# Substitutions in a nanobody against a bacterial nuclear transport factor 2 family protein

A tryptophan on a β-strand is the most distinctive residue of this site, with an alanine-rich helix and a methionine-rich loop nearby. The target is a bacterial nuclear transport factor 2 family protein, and the binder is a 116-residue nanobody.

Target sequence: MRDGTVASRRIAEAFVATNSSLREFTRENMAPYFHDDVTWQAGVMRLEGIDIFIAANNQAWQTLGYPAVRDVESDAGEDFAVVGCTLAGTHELPMMGQAATGKPIAMPALLVFRLRDGRMAHLRTMTDNAGAMRVAANAG

Starting nanobody: QLQLVESGGGLVQAGGSLRLSCTASGSTVRMGWFRQGPGKEREFVAVIFVSDGNTYYVDSVKGRFTISRDNAKNTLYLQMNSLKSEDTAVYYCAATDDGLFEFYYWGKGTRVTVSS

Modelled complex:
């Protein structure tokens, strides 16, 4: 396994692990992983800069009740990494047109990272929000 | 269908101040300001989270701009002080009624021109 592939995989997995039950995303805890000018394709939205990335993730984590990261799978190339996981938490803020239910939620997520000089320059994320809400509606 | 209506743009001299407003037609969980300068891509300026009132800013406006919200009027504000020529842009109000990452709703924009 080439050194660049191992490094990219380790960086991506380390970042994802820090997200588990994280109470606050900050410049301090995100700067080791991301360039300040990181770009983020969040589904259909393209967002630019680490500040909006931090702000949006803080809202998402509150919404999902500070979810635990489970079922991590990863692979990497020389300048990219892919991580699949499950975000397991609770539905605590409005989502998908519905007020918070307080019910358990398990959200599938896929993350694709592009790295530059050992830090993420681009992130693409896909989450199955509708599927997670259907499972939550059937719980209990 | 959340609708956003901005106001308060105009012409101002460098060092001056302006206050932008944006009224939302329904409930929101996050509101923010973005701007697009001449020949530039749209950029994040500031955001406020409705649930806890926390705010975040792009570095270039910290200490000069203040985002705030009047809950009773469902109105977002951007107080812009110590304006510079590089602040010249169309300013867009953005919002979501979803706690996940997307801004689904955008206003039509209000123009701010900072002259030297």
């Amino acid at each position: 396994m080439r050194d660049g592939t191992v490094a990219s995989r380790r960086i991506a997995e380390a970042f994802v692990a820090t997200n588990s039950s994280l109470r606050e995303f900050t410049r301090e805890n995100m700067a080791p992983y991301f360039h300040d000018d990181v770009t983020w394709q969040a589904g259909v939205m393209r967002l630019e800069g680490i500040d909006i990335f931090i702000a949006a993730n803080n809202q998402a984590w509150q919404t999902l009740g500070y979810p635990a990261v489970r079922d991590v799978e990863s692979d990497a190339g020389e300048d990219f990494a892919v991580v699949g996981c499950t975000l397991a938490g609770t539905h605590e803020l409005p989502m998908m047109g519905q007020a918070a239910t307080g019910k358990p939620i398990a959200m599938p997520a896929l993350l694709v990272f592009r790295l530059r000089d050992g830090r993420m320059a681009h992130l693409r994320t896909m989450t199955d929000n509708a599927g997670a809400m259907r499972v939550a509606a059937n719980a209990g | 269908q959340l609708q956003l209506v901005e106001s308060g743009g105009g012409l101002v001299q460098a060092g001056g101040s302006l206050r932008l407003s944006c009224t939302a037609s329904g409930s929101t969980v996050r509101m923010g300001w973005f701007r697009q300068g001449p020949g530039k891509e749209r950029e994040f300026v500031a955001v406020i989270f409705v649930s806890d009132g926390n705010t975040y800013y792009v570095d270039s406006v910290k200490g000069r701009f203040t985002i705030s919200r009047d809950n009773a009027k469902n109105t977002l504000y951007l107080q812009m002080n110590s304006l510079k020529s590089e602040d010249t842009a169309v300013y867009y109000c953005a919002a979501t009624d979803d706690g996940l990452f997307e801004f689904y709703y955008w206003g039509k924009g209000t123009r701010v021109t900072v002259s030297s």

Residues are numbered sequentially along each chain, not by an antibody scheme. Every structure and every effect on binding described here is a computational estimate, not a measurement.

## Trial 1: D98S

Binder Asp98, in the CDR3 loop, rests against target Met95 and hydrogen-bonds to the Met96 backbone. Here D98S raises predicted binding and is carried forward.

Ser98 touches both methionines, and a small, uncharged side chain may suit that greasy loop better. Elsewhere, hydrogen bonds form to target Gln59 and Gly97, while those to Thr63 and Pro94 are lost.

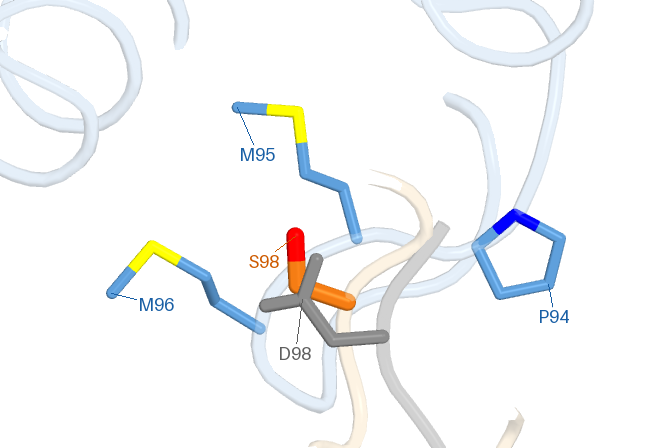
D98S, with the old side chain in gray, the new one in orange, and target Pro94, Met95 and Met96 in blue. Each close-up shows one of several predicted models, with close polar atoms joined by dashes; some don't hold up in repeat predictions, and the text doesn't count them.

## Trial 2: Y56L and G99I

Binder Tyr56 lies against Asp51, Ile52 and Ala55 of the target helix, and binder Gly99 shares a backbone hydrogen bond with target Ala60. Against the best design so far, the pair likely loses heavily on binding and is dropped.

No reliable bound arrangement emerges. Isoleucine may crowd the helix, or leucine may cover it less well than a ring.

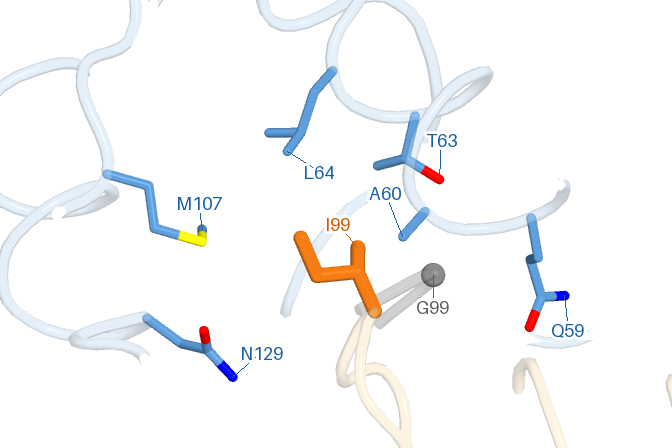
G99I laid onto the earlier design's pose, near target Ala60, Thr63, Leu64 and Asn129.

## Trial 3: F49G and Y56F

Binder Phe49, in CDR2, covers target Ala55, Ala56 and Gln59, next to the patch under binder Tyr56. What these substitutions produce is much weaker predicted binding, and neither is kept.

The nanobody cannot be placed with confidence. Removing a whole side chain and a hydroxyl together may leave too little support along the helix.

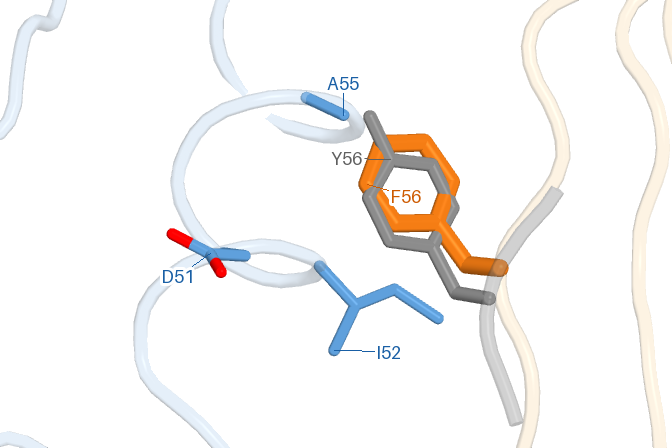
Y56F beside target Asp51, Ile52 and Ala55.

## Trial 4: F49S, G99Q and F103R

Binder Phe49 and Gly99 meet the target helix, while binder Phe103 touches target Met45 on a strand. These substitutions, when placed in the best design so far, shift predicted binding sharply for the worse and are discarded.

There is no dependable complex to inspect. Trading two aromatic rings for polar groups could be costly, as could the added bulk at 99.

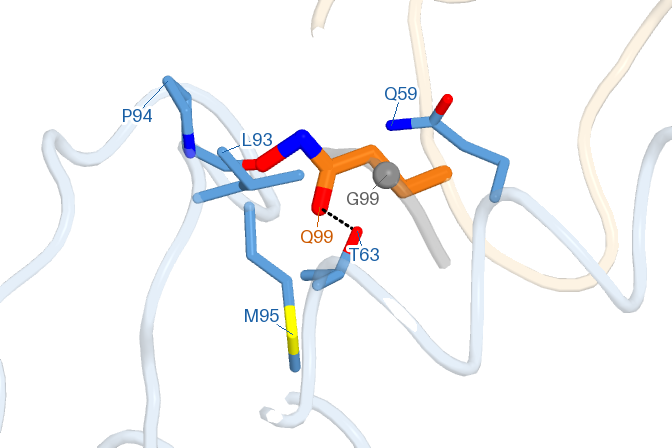
G99Q among target Gln59, Thr63, Pro94 and Met95.

## Trial 5: V50L and F101P

Binder Val50 has no steady target contact, whereas Phe101 reaches target Trp40, Asn57, Ala60 and Thr127. If you make both substitutions, predicted binding goes up, and both are carried forward.

Pro101 still touches target Trp40 and Ala60, and binder Leu50 makes no lasting contact. Binder Ser98 and Gly99 gain hydrogen bonds to the backbones of target Met96 and Pro94, respectively. Proline may stiffen CDR3 in a useful shape, though an indirect contribution from Leu50 is also possible.

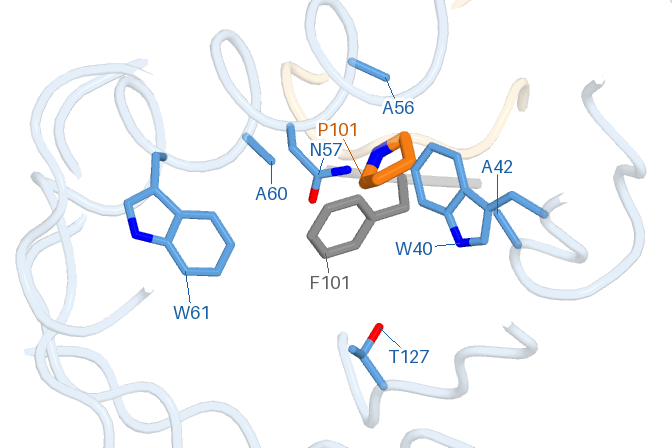
F101P near target Trp40, Asn57, Ala60 and Thr127.

## Trial 6: F49I, S51N and E102D

Binder Phe49 now spans target Ile52, Ala55, Ala56 and Gln59. Binder Ser51 has no regular partner, and Glu102 leans on target Met45. Relative to the best design so far, predicted binding improves, and all three substitutions are kept.

The nanobody shifts, leaving Ile49 against Gln59 alone and Asp102 only grazing Met45. Asn51 hydrogen-bonds to target Gln59 and Gln62 and touches Leu93. An amide both donates and accepts hydrogen bonds, so pairing with glutamines is a plausible source of the gain, but no substitution is isolated.

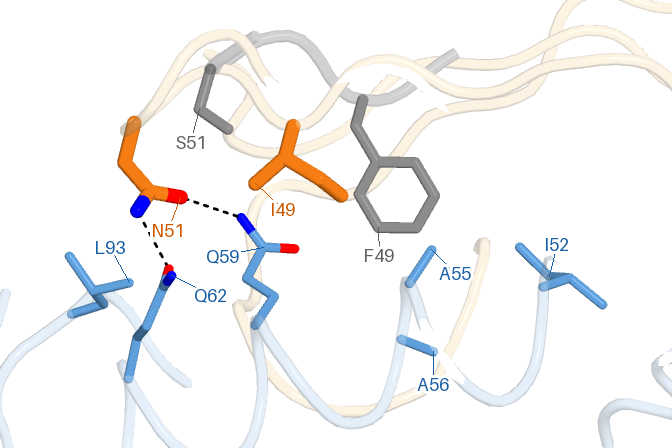
F49I and S51N with target Ile52, Ala55, Gln59, Gln62 and Leu93.

## Trial 7: M31F

Binder Met31, at the end of CDR1, makes no steady contact with the target. Here M31F lowers predicted binding, so methionine stays.

Phe31 makes none either. Binder Phe44 gains a contact with target Asp51, and binder Val47 loses one with target Ile52. These changes do not explain the result, although the ring may disturb the nanobody's own packing.

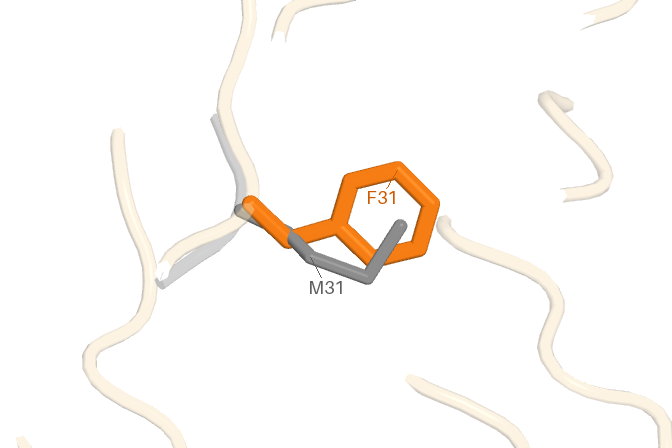
M31F, with no target residue close enough to be drawn.

## Trial 8: N54K, G99A and L100S

Binder Asn54 has no settled partner, while the Gly99 backbone hydrogen-bonds to target Ala60, Thr63 and Pro94. Binder Leu100 sits against target Met95 and Asn129. Against the best design so far, this set likely loses on binding and is not kept.

Lys54 forms a salt bridge with target Glu24. Ala99 nestles against target Ala60, Thr63, Leu64 and Met95, and the backbones of binder Ala99 and Ser100 bond to Asn129. These gains apparently fail to repay the loss of glycine's hydrogen bonds and leucine's packing.

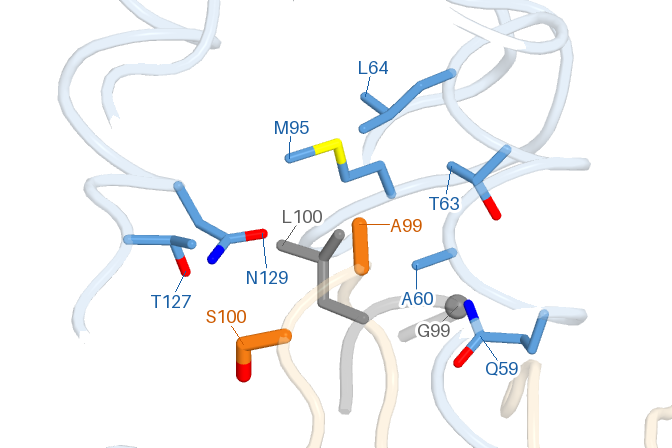
G99A and L100S among target Ala60, Thr63, Leu64, Met95 and Asn129.

## Trial 9: M31F, D97F and G99A

Binder Met31 lies off the interface, Asp97 just brushes target Pro94, Met95 and Gly97, and binder Gly99 links the target's helix and loop. What the three substitutions produce is far weaker modelled binding, and they are set aside.

The binding arrangement is unresolved. Added bulk may distort CDR3, on top of the cost already predicted for M31F.

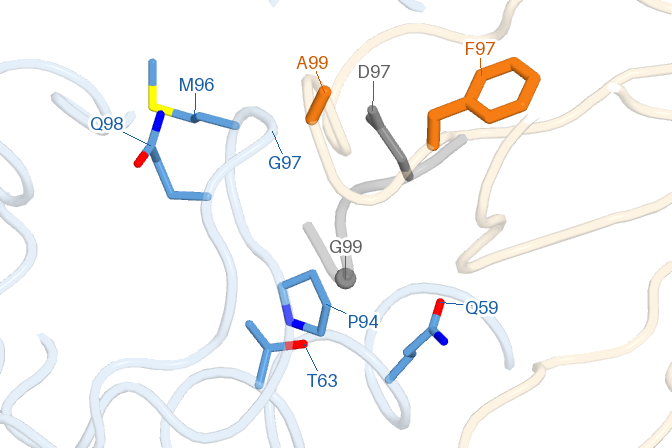
G99A and D97F laid onto the earlier design's pose, near target Gln59, Thr63, Pro94 and Gly97.

## Trial 10: G99A

Binder Gly99 holds target Ala60, Thr63 and Pro94 through its backbone. G99A alone, when placed in the best design so far, shifts predicted binding steeply downward, and glycine is retained.

Ala99 touches target Gln59 and Thr63 but makes none of those hydrogen bonds, and binder Pro101 loses Ala60. Even a methyl group seems to prevent the close approach or backbone shape that glycine allows.

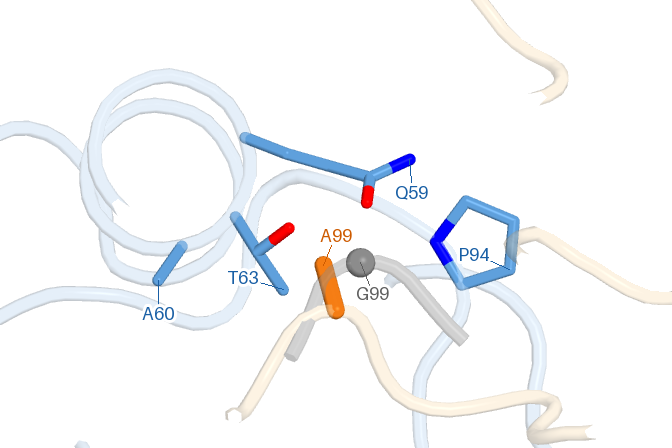
G99A beside target Gln59, Ala60, Thr63 and Pro94.

## Trial 11: T96P and D97F

Binder Thr96 has no consistent target contact, and Asp97 only skims the target's methionine loop. If you make these substitutions, expected binding goes down a long way, so neither is adopted.

No trustworthy placement is found. Proline removes a backbone hydrogen-bond donor and phenylalanine adds bulk, and either could reshape the start of CDR3.

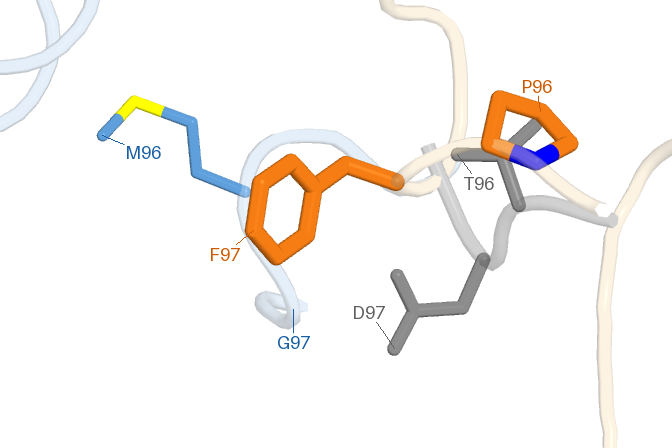
D97F and T96P laid onto the earlier design's pose, near target Met96 and Gly97.

## Trial 12: D97F

Binder Asp97 has only marginal contact with target Pro94, Met95 and Gly97. With D97F alone, predicted binding deteriorates greatly relative to the best design so far, and aspartate stays.

The complex is again uncertain, so this substitution could suffice to account for trials 9 and 11. Aspartate's faint contacts do not explain so large an effect. A small polar residue may be needed to preserve the shape of CDR3.

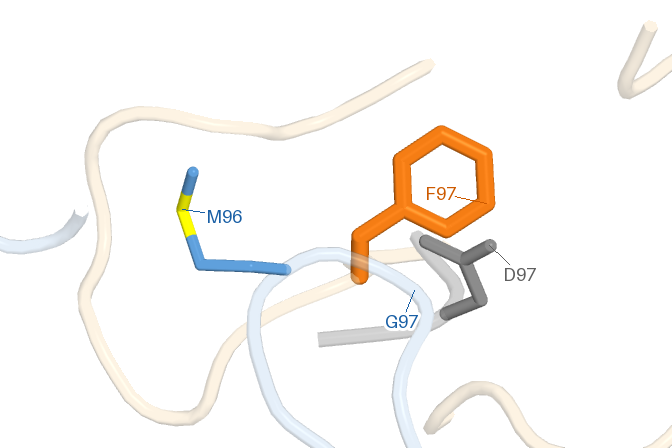
D97F beside target Met96 and Gly97.

## Trial 13: M31F, N54K and G99A

Of binder Met31, Asn54 and Gly99, only the glycine steadily engages the target, at Ala60, Thr63 and Pro94. Here the combination lowers predicted binding severely and is dropped.

Lys54 again pairs with target Glu24, but binder Ala99 loses the backbone bonds, as in trial 10. The salt bridge does not rescue this variant. The milder loss in trial 8 may therefore reflect Ser100 making room for alanine, although M31F also differs between the two.

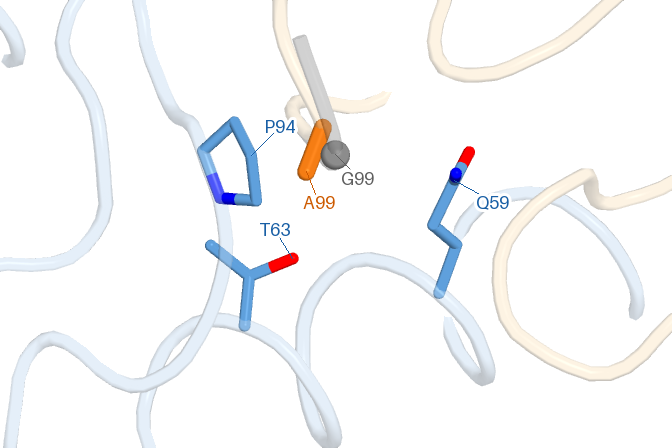
G99A near target Gln59, Thr63 and Pro94.

## Trial 14: N51L, G99A and P101Q

Binder Asn51 bonds to target Gln59 and Gln62, binder Gly99 bridges helix and loop, and binder Pro101 meets target Trp40 and Ala60. Against the best design so far, these substitutions likely lose on binding by a wide margin, and none is kept.

The model settles on no convincing complex. G99A may be enough to cause the loss, and leucine also cannot replace the amide's hydrogen bonds.

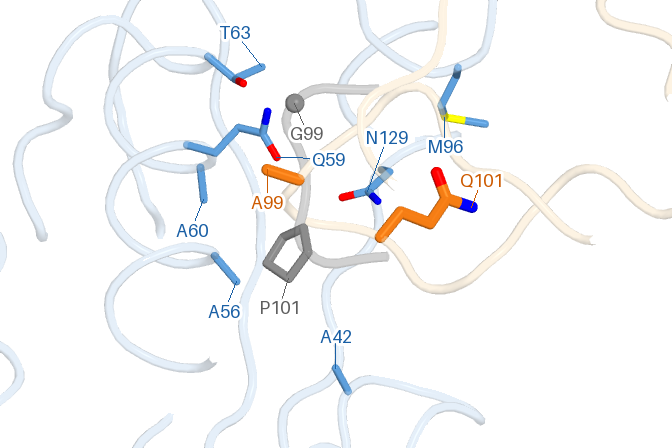
G99A and P101Q among target Ala42, Ala56, Gln59, Ala60 and Thr63.

## Trial 15: D97Y, S98V and G99L

These consecutive binder residues follow the target loop: Asp97 grazes it, Ser98 touches its Met95 and bonds to its Met96, and Gly99 ties its Pro94 to the helix. What replacing them produces is much weaker computed binding, and the variant is discarded.

Its position on the target is undetermined. All three residues grow, which fits the poor tolerance for bulk already suggested at 97 and 99.

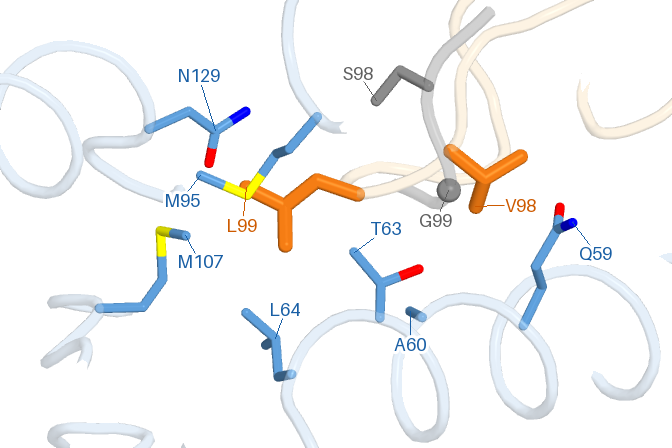
G99L and S98V laid onto the earlier design's pose, near target Ala60, Thr63, Leu64 and Met95.

## Trial 16: R30L, G99M and P101L

Binder Arg30 hydrogen-bonds to target Gln59, binder Gly99 bonds to helix and loop, and binder Pro101 contacts target Trp40 and Ala60. These substitutions, when placed in the best design so far, shift predicted binding very unfavorably and are not kept.

The nanobody moves, and Leu30 merely brushes target Met45. Binder Met99 lies against target Ala56 and Gln59, with a backbone bond to the latter, while binder Leu101 touches target Trp40 and Met45. The new hydrophobic contacts seem a poor exchange for the lost hydrogen bonds.

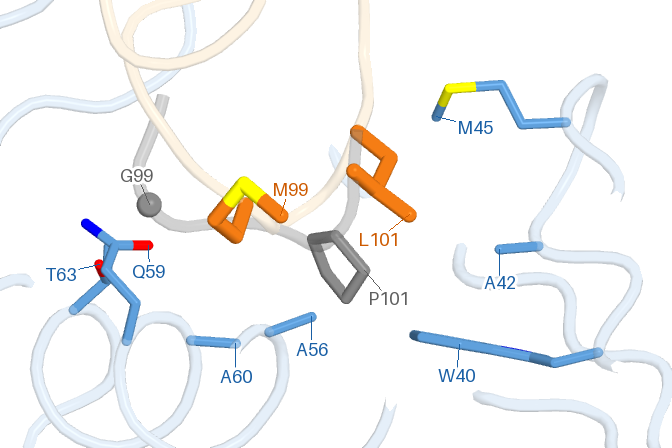
G99M and P101L with target Trp40, Met45, Ala56 and Gln59.

## The final design: F49I, V50L, S51N, D98S, F101P and E102D

The best design overall comes from trial 6 and includes the substitutions from trials 1 and 5. It is predicted to bind far better than the starting nanobody, and its interface is modelled with confidence.

Final sequence: QLQLVESGGGLVQAGGSLRLSCTASGSTVRMGWFRQGPGKEREFVAVIILNDGNTYYVDSVKGRFTISRDNAKNTLYLQMNSLKSEDTAVYYCAATDSGLPDFYYWGKGTRVTVSS

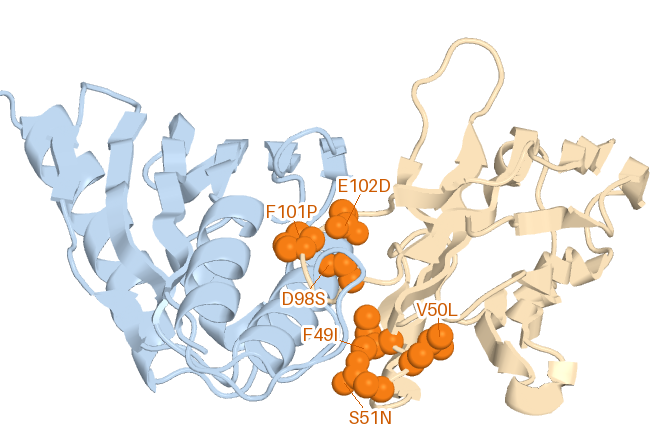
The final complex, with the target in pale blue, the binder in pale orange, and side chains that differ from the start as orange spheres.

## What this target wants from a binder

The predictions favor a compact CDR3 whose backbone fits between the target's helix and methionine loop. The clearest preferences, each tested singly, are glycine at binder position 99, serine over aspartate at 98, and aspartate over phenylalanine at 97. Beside them, binder Leu100 supplies nonpolar contact to target Met95, and binder Pro101 to target Trp40 and Ala60.

Along the helix, the favored design offers target Gln59 and Gln62 hydrogen-bonding side chains at binder positions 30, 51 and 52, with Ile49 and Tyr56 packed alongside. The support for binder Ile49, Asn51 and Pro101 comes only from combined substitutions.

The predictions argue against any tested side chain at binder position 99 and against aromatic bulk at 97 or 31, even though those two positions hardly meet the target. Neither an outlying salt bridge nor larger hydrophobic residues are expected to make up for losing the backbone hydrogen bonds of Gly99.